# Substitutions in an antibody Fv against a Fusobacterium acetyltransferase

The target was [ribosomal protein bS18]-alanine N-acetyltransferase from Fusobacterium.

Target sequence: MLILDYENSCEDIARLEKEIFKFSSYSKKEIEEMLENKSMYKFISAKEDGKILGYIIIFDNSESLEIMKIGVIPEARKRGIGTLLIKEMKKMEKDIFLEVRENNMTAISFYKENFFVEVGKRKNYYKDTGEAAIIMCWNR

Starting Fv, numbered sequentially along each chain: VH: QVQLQQPGAELVKPGASVKLSCKASGYTSTYYQMHWVKQRPGRGLEWIGRIIPEYGNTKYNEKFKSKATLTVDKPSSTAYMQLSSLTSEDSAVYYCARVNLEDGGRIDYWGQGTTLTVSS VL: QAVVTQESALTTSPGETVTLTCRSSTGVLNRFQFFNWVQEKPDHLFTGLIGGTNIRLPGVPARFSGSLIGDKAALTITGAQTEDEAIYFCALGSYNTWVFGGGTKLTVL

Backbone model:
């Protein structure tokens, strides 16, 4: 049975960051700092039998929300876990922003299926590839 | 040349509705939004809302959410703002303005404004 | 809701450097926020000057520059000219919403 958990350990999230994200993972120190700042950062995980299948890191700047990261472990993909995490975030009833690599067509398609739209672009944003960031927004 | 064409003036009665137009020409970028701004003498500029022409997606200033409705006719490249239940407080100059959201966002072109007069 | 504050009026002379300021009540900008500067001349003629906080728009004279330190945006006119007499609006924007300041009337004598 899938359970949403709002209390997450730094160790678990740091491990999953490295497993899911090659060159853009947050460090353990960065995750620790975010977890300690509960007024601005929220972490939500989807768990099954104690195993984290996916998580979302949310930044709340009082005017809007930002998806800092959303990740699903490979063996749990295509089970709707990403959509479940987005639906939970939408309950916070603020506009949601994100940045995504212009060539990450899978992620862009996922966000469009969740009713995000492209609102802007930052050229040469990702230094490793020279890719632009696509800015996407969901309006409450 | 980028142009945003608005009618110069509209005269309407209290309680009526009006639909203000903004015809866009001279550009084809996908990251432009159309924004609407109200100006009254001595009261500065008030942002009303915006529409993303490609999607029809809108966002409103809460002050104007029950007053203004933004639409777009993509074939004619014309944006519209409908103002309802008009009162003398709605007498103002209304501008459309293009916002380019590449590289940090900018309000780069303005329409000439439509002067709306609400009078008996 | 953010409040954007500007000087109501400033006076300068031709050839002088003048700086107009703009401040947000909500403090330091997040990464999805930016300032714009627009000029209003008689008969409701609006011209964009600065976008993205510090980027001069195409066709804007080089004497105009934008800057930001903390929550305070500035429009600097280096070597003001008589044609620069206008009302200057600062706008705090995002990819989604905008808030205008009250405008600064610049007089060039």
């Amino acid at each position: 049975m899938l359970i949403l958990d709002y209390e997450n350990s730094c160790e678990d999230i740091a491990r999953l960051e490295k497993e899911i994200f090659k060159f853009s993972s947050y460090s353990k120190k960065e995750i620790e700092e975010m977890l300690e700042n509960k007024s601005m950062y929220k972490f939500i995980s989807a768990k099954e039998d104690g195993k984290i299948l996916g998580y979302i890191i949310i930044f709340d700047n009082s005017e809007s929300l930002e998806i800092m990261k959303i990740g699903v472990i490979p063996e749990a993909r295509k089970r709707g876990i990403g959509t479940l995490l987005i639906k939970e975030m939408k309950k916070m009833e603020k506009d949601i922003f994100l940045e995504v690599r212009e060539n990450n067509m899978t992620a862009i398609s996922f966000y469009k299926e969740n009713f995000f739209v492209e609102v802007g672009k930052r050229k040469n944003y990702y230094k490793d590839t020279g890719e632009a960031a696509i800015i996407m927004c969901w309006n409450r | 040349q980028v142009q945003l064409q608005q009618p110069g003036a509209e005269l309407v009665k209290p309680g009526a509705s009006v639909k203000l137009s903004c015809k866009a020409s001279g550009y084809t970028s996908t990251y432009y939004q159309m924004h609407w701004v109200k100006q009254r003498p001595g009261r500065g500029l008030e942002w009303i809302g915006r529409i993303i022409p490609e999607y029809g997606n809108t966002k409103y200033n809460e002050k104007f959410k029950s007053k203004a409705t933004l639409t777009v006719d993509k074939p004619s490249s014309t944006a519209y703002m409908q103002l309802s239940s008009l009162t003398s407080e709605d007498s103002a100059v209304y501008y459309c303005a293009r916002v380019n959201l590449e590289d940090g966002g900018r309000i780069d072109y303005w329409g000439q404004g439509t002067t709306l007069t609400v009078s008996s | 809701q953010a409040v954007v504050t500007q000087e109501s009026a400033l006076t300068t002379s031709p050839g002088e450097t003048v700086t107009l300021t703009c401040r947000s009540s909500t403090g330091v900008l997040n990464r999805f926020q930016f300032f714009n500067w627009v000029q209003e001349k008689p008969d409701h003629l609006f011209t964009g000057l600065i976008g993205g906080t510090n980027i001069r728009l195409p066709g804007v004279p080089a004497r105009f520059s934008g800057s930001l330190i903390g929550d305070k945006a500035a429009l600097t006119i280096t070597g003001a000219q008589t044609e620069d007499e206008a009302i200057y609006f600062c706008a705090l924007g995002s990819y989604n919403t905008w808030v205008f300041g009250g405008g600064t009337k610049l007089t060039v004598l």

None of these binders was made or tested, and every structure and binding effect is a prediction.

## Heavy-chain Tyr55 to Phe and Leu101 to Ile, light-chain Tyr95 to Ile

This variant was predicted to bind less strongly than the parent sequence, here the starting Fv. Heavy-chain residue 55 moved from target Val117 to Glu118, and residue 101 lost its backbone hydrogen bond to target Lys121, as did nearby heavy-chain Asp103. Light-chain Ile95 still lay against target Phe97, Val119 and Ile135, but had no hydroxyl to bond with Arg122. No single substitution could be blamed.

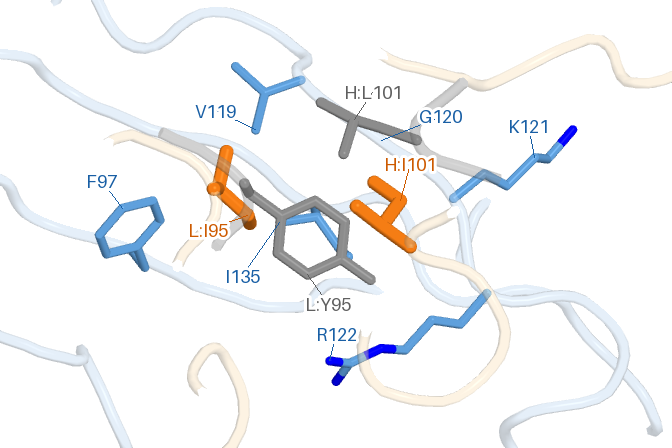
Light-chain Tyr95 to Ile and heavy-chain Leu101 to Ile near target Phe97, Val119 and Lys121, with old side chains gray, new ones orange and target residues blue. In every panel, a dashed line is a polar contact in that particular model; the text follows the consensus of the predictions, so the two can differ.

## Light-chain Arg31 to Lys

With this substitution, the target was expected to be held more tightly. Lysine kept arginine's salt bridges from CDR-L1 to target Glu66 and Glu99, and the backbone hydrogen bond to Arg122. It also packed against Glu99, so the slimmer cation may have fitted this acidic patch better. This variant became the parent sequence.

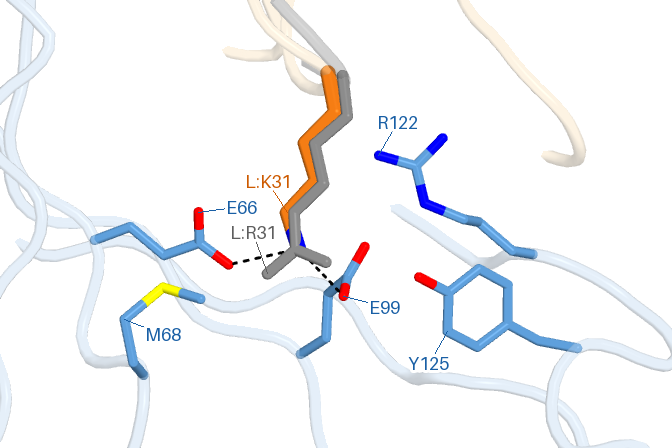
Light-chain Arg31 to Lys, beside target Glu66, Glu99 and Arg122.

## Light-chain Asn96 to Arg

Predicted affinity went down. In CDR-L3, asparagine had hydrogen-bonded to target Asp95 and Asn139. Arginine formed a salt bridge with Asp95 and stayed against Phe97, but lost the Asn139 bond, while light-chain Lys31 stopped packing against target Glu99. The extra bulk may have cost more than the charge pair offered.

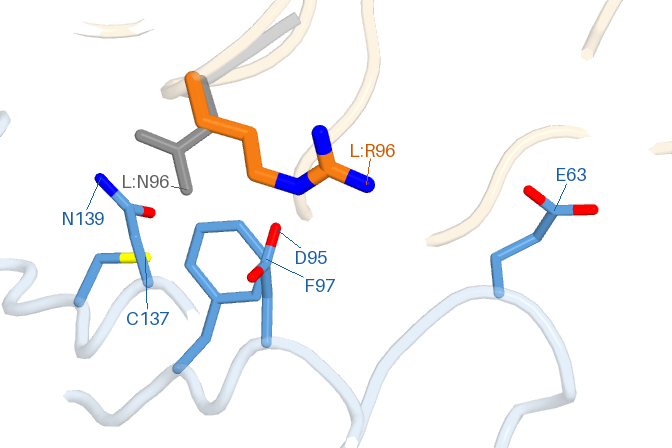
Light-chain Asn96 to Arg, with target Asp95, Phe97 and Asn139.

## Heavy-chain Tyr55 to Thr and Lys59 to Met, light-chain Phe32 to Asn

Relative to the parent sequence, computed affinity decreased sharply. In CDR-H2, Thr55 no longer reached target Val117, and neutral Met59 could not keep the salt bridge to target Asp95. Light-chain Phe32 had covered target Glu66, Phe97, Glu99 and Ile135, whereas asparagine offered only a hydrogen bond to Arg122. Any of these losses could have mattered.

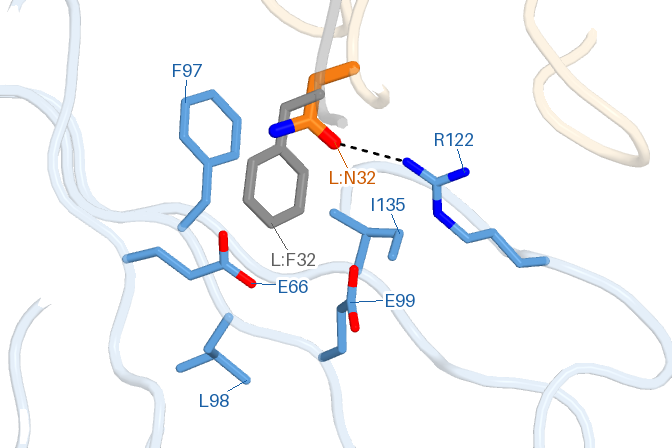
Light-chain Phe32 to Asn, among target Phe97, Arg122 and Ile135.

## Heavy-chain Tyr31 to Gln

In the model, this variant bound less strongly than the parent sequence. The CDR-H1 tyrosine had hydrogen-bonded to target Glu118 and rested on Gly120 and Lys121. Glutamine made no lasting contact, probably lacking the ring's reach and flat surface. A new salt bridge from heavy-chain Glu102 to target Lys123 did not compensate.

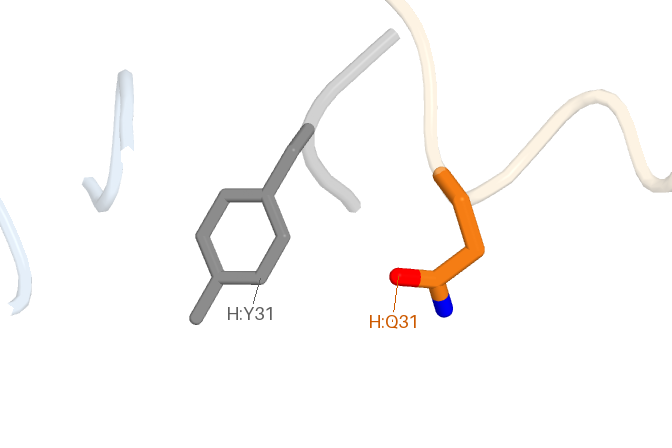
Heavy-chain Tyr31 to Gln, with the old binder overlaid on the new pose.

## Light-chain Tyr95 to Asp

With aspartate here, the predicted hold on the target was far weaker. Tyrosine had sat on a largely nonpolar patch of target Phe97, Val119, Gly120 and Ile135. The variant could not be placed reliably, leaving its contacts unknown, but burying a charge on that surface would plausibly be costly.

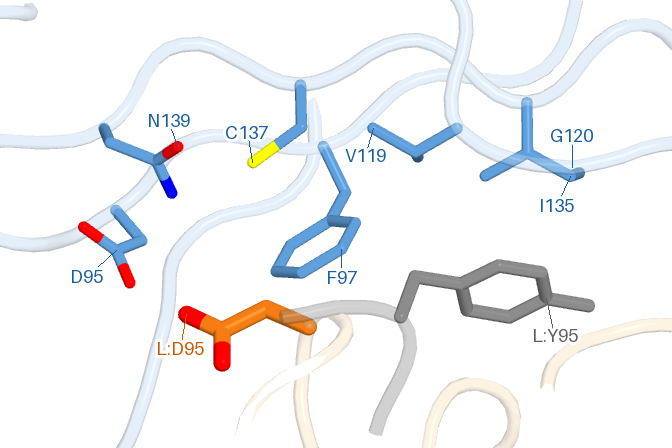
Light-chain Tyr95 to Asp, with target Phe97, Val119 and Ile135.

## Heavy-chain Asp103 to Ser, light-chain Lys31 to Arg and Gln33 to Met

Predicted affinity for this variant fell. Heavy-chain Ser103 retained the backbone bond to target Lys121 but lost aspartate's contacts with Lys123. Light-chain Arg31 kept its salt bridges and added a hydrogen bond to target Tyr125, while light-chain Met33 settled against target Glu63. The decline despite those gains agreed with the earlier preference for lysine, though serine may have contributed.

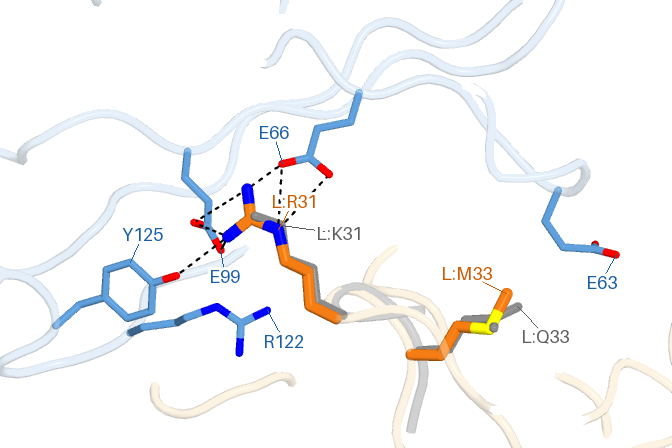
Light-chain Lys31 to Arg and Gln33 to Met, near target Glu63, Glu66, Glu99 and Tyr125.

## Heavy-chain Thr58 to His and Lys59 to Gln, light-chain Lys31 to Glu

Modelled affinity dropped far below that of the parent sequence. Heavy-chain His58 gave up only a marginal contact, but Gln59 lost the salt bridge to target Asp95. Light-chain Glu31 put a negative charge beside target Glu66 and Glu99. Turning attraction into repulsion was a likely cause, although it was not examined alone.

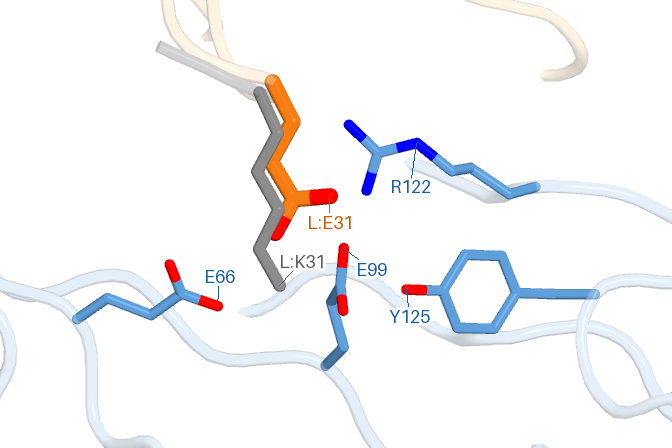
Light-chain Lys31 to Glu, beside target Glu66 and Glu99.

## Heavy-chain Glu102 to Asp, light-chain Asn30 to Leu and Asn96 to Thr

This variant was predicted to bind more strongly than the parent sequence. In CDR-H3, Asp102 formed a salt bridge with target Lys121, which the longer glutamate had only grazed. Light-chain residue 30 shifted its packing from target Asn61 to Glu63. Light-chain Thr96 gave up asparagine's hydrogen bonds, suggesting that they were dispensable in this combination.

Elsewhere in the heavy chain, Gln33 gained a hydrogen bond to the backbone of target Val119, while Tyr31 lost its packing. The credit could not be divided, and all three substitutions entered the parent sequence.

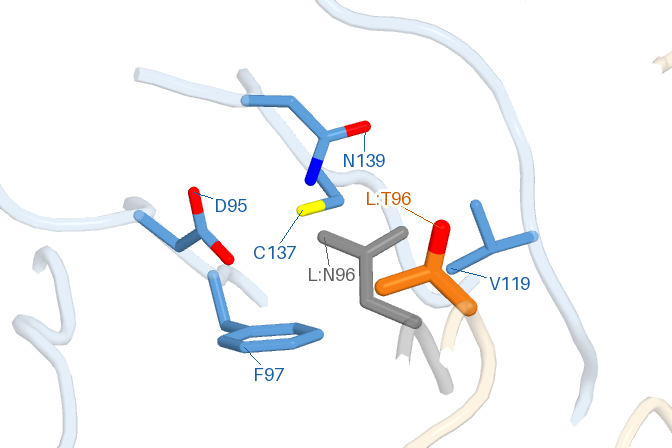
Light-chain Asn96 to Thr, with target Phe97, Cys137 and Asn139.

## Heavy-chain Asp103 to Asn, light-chain Leu30 to Gly and Lys31 to Arg

With these substitutions, the target was expected to be held much more weakly. Heavy-chain Asn103 lost the backbone bond to target Lys121, although heavy-chain Leu101 picked one up. Light-chain Gly30 had no side chain to rest on target Glu63 and may have loosened the loop. Light-chain Arg31 preserved the salt bridges but not lysine's packing against target Glu66.

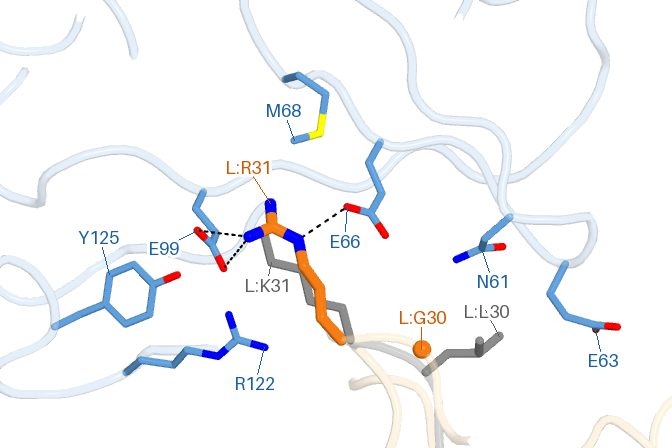
Light-chain Lys31 to Arg and Leu30 to Gly, near target Glu63, Glu66 and Glu99.

## Light-chain Leu29 to Pro

Predicted affinity declined. Neither residue touched the target consistently, so local contacts did not explain the result. Proline restricts the backbone and may have acted indirectly by reshaping CDR-L1. Farther away, heavy-chain Asp102 lost its salt bridge to target Lys121.

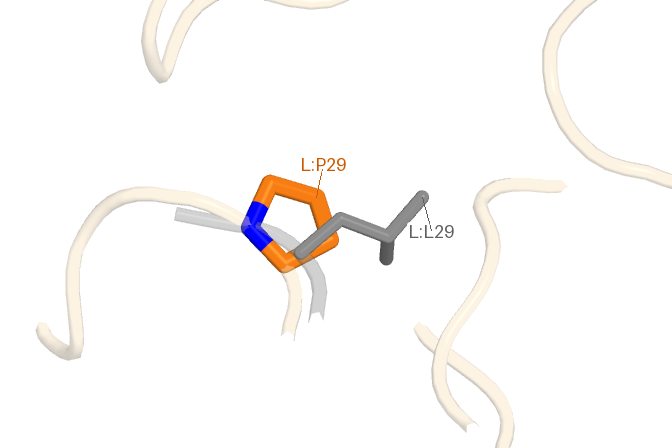
Light-chain Leu29 to Pro, with no target residue near enough to show.

## Heavy-chain Asp103 to Ile, light-chain Phe32 to Asn and Thr96 to Trp

Against the parent sequence, computed affinity decreased steeply. Heavy-chain Ile103 lost contact with target Lys121, and light-chain Asn32 traded most of the ring's packing for a hydrogen bond to target Asn61. Light-chain Trp96 spread over target Ser64, Asp95, Ile96, Phe97 and Cys137, and the binder shifted position. Its broad new contact apparently could not offset the disruption.

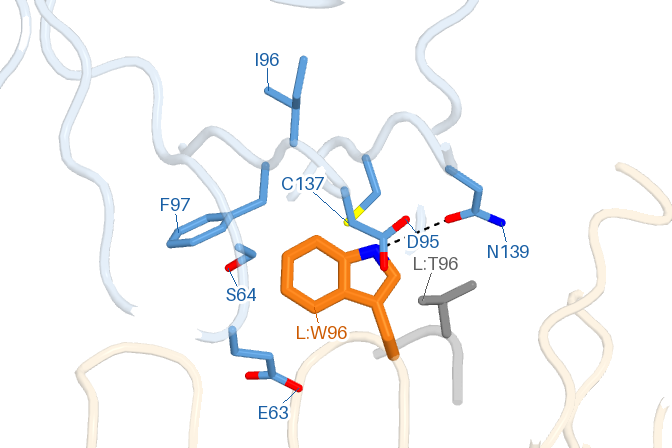
Light-chain Thr96 to Trp, among target Ser64, Asp95, Phe97 and Cys137.

## Heavy-chain Gln33 to Tyr and Asp102 to Gln, light-chain Phe32 to Trp

The modelled variant bound far less strongly than the parent sequence. Heavy-chain Tyr33 replaced the hydrogen bond to target Val119 with packing, and neutral heavy-chain Gln102 lost the salt bridge to target Lys121. Light-chain Trp32 touched the same residues as phenylalanine. The polar losses offered one explanation, but the larger ring could also have fitted poorly.

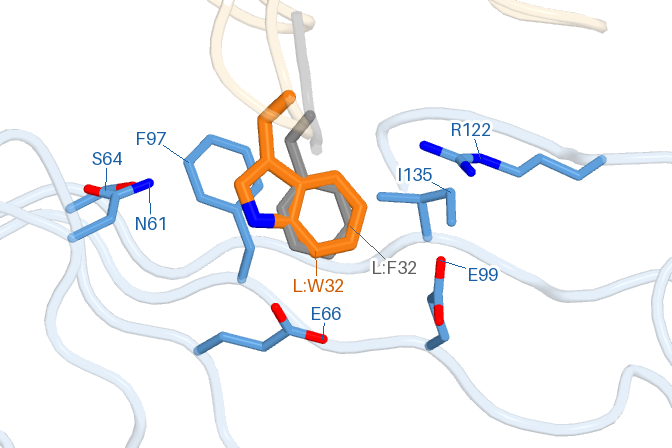
Light-chain Phe32 to Trp, with target Glu66, Phe97, Glu99 and Ile135.

## Heavy-chain Asp103 to Leu

With leucine here, the predicted grip on the target was much weaker. The backbone bond to target Lys121 disappeared, and heavy-chain Gln33 and Tyr55 also lost contacts. Leucine has the same backbone atoms as aspartate, so the side chain probably helped position CDR-H3, with a small acidic group suiting the nearby target lysines.

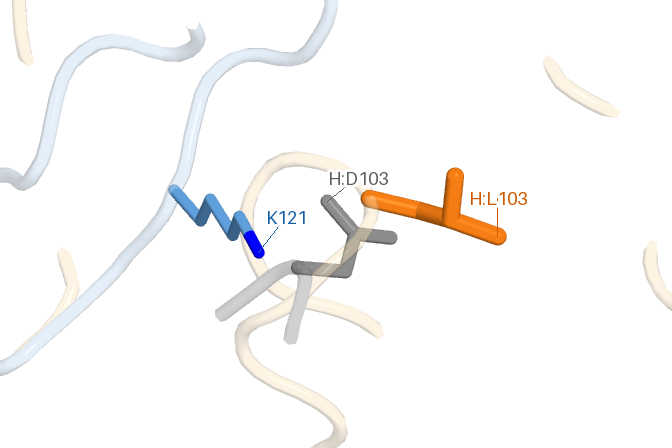
Heavy-chain Asp103 to Leu, beside target Lys121.

## The final sequence

The best design combined heavy-chain Glu102 to Asp with light-chain Asn30 to Leu, Arg31 to Lys and Asn96 to Thr. It was predicted to bind far more strongly than the starting Fv, through a confidently modelled interface.

Final Fv: VH: QVQLQQPGAELVKPGASVKLSCKASGYTSTYYQMHWVKQRPGRGLEWIGRIIPEYGNTKYNEKFKSKATLTVDKPSSTAYMQLSSLTSEDSAVYYCARVNLDDGGRIDYWGQGTTLTVSS VL: QAVVTQESALTTSPGETVTLTCRSSTGVLLKFQFFNWVQEKPDHLFTGLIGGTNIRLPGVPARFSGSLIGDKAALTITGAQTEDEAIYFCALGSYTTWVFGGGTKLTVL

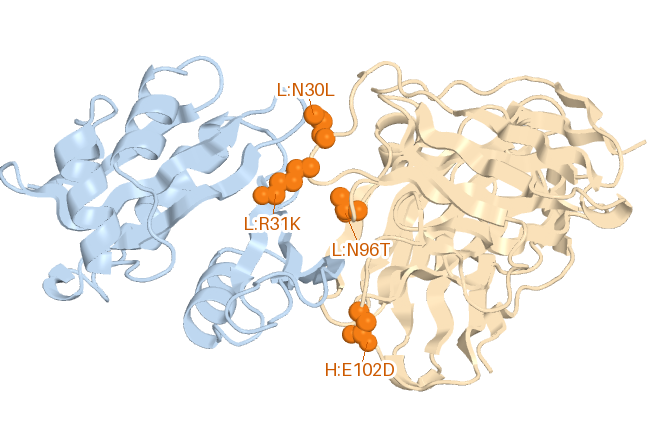
The final complex, with the target pale blue, the binder pale orange and substituted side chains as orange spheres.

## What this target wants from a binder

In the light chain, the predictions favored a positive charge at 31, lysine over arginine, facing target Glu66 and Glu99. They also favored aromatic Phe32 and Tyr95 over the nonpolar patch around target Ile135. Light-chain Leu30 and a compact Thr96 had support only in combination.

In the heavy chain, they favored short acidic residues at 102 and 103 beside target Lys121, with the clearest evidence for Asp103. Heavy-chain Gln33 supplied a hydrogen bond, Tyr55 packing and Lys59 a salt bridge to target Asp95, and tyrosine was preferred to glutamine at heavy-chain 31.

The predictions argued against acids at light-chain 31 or 95, bulky residues at light-chain 96, proline at light-chain 29 and hydrophobic residues at heavy-chain 103. New contacts alone were a poor guide, since several variants gained them while losing predicted affinity.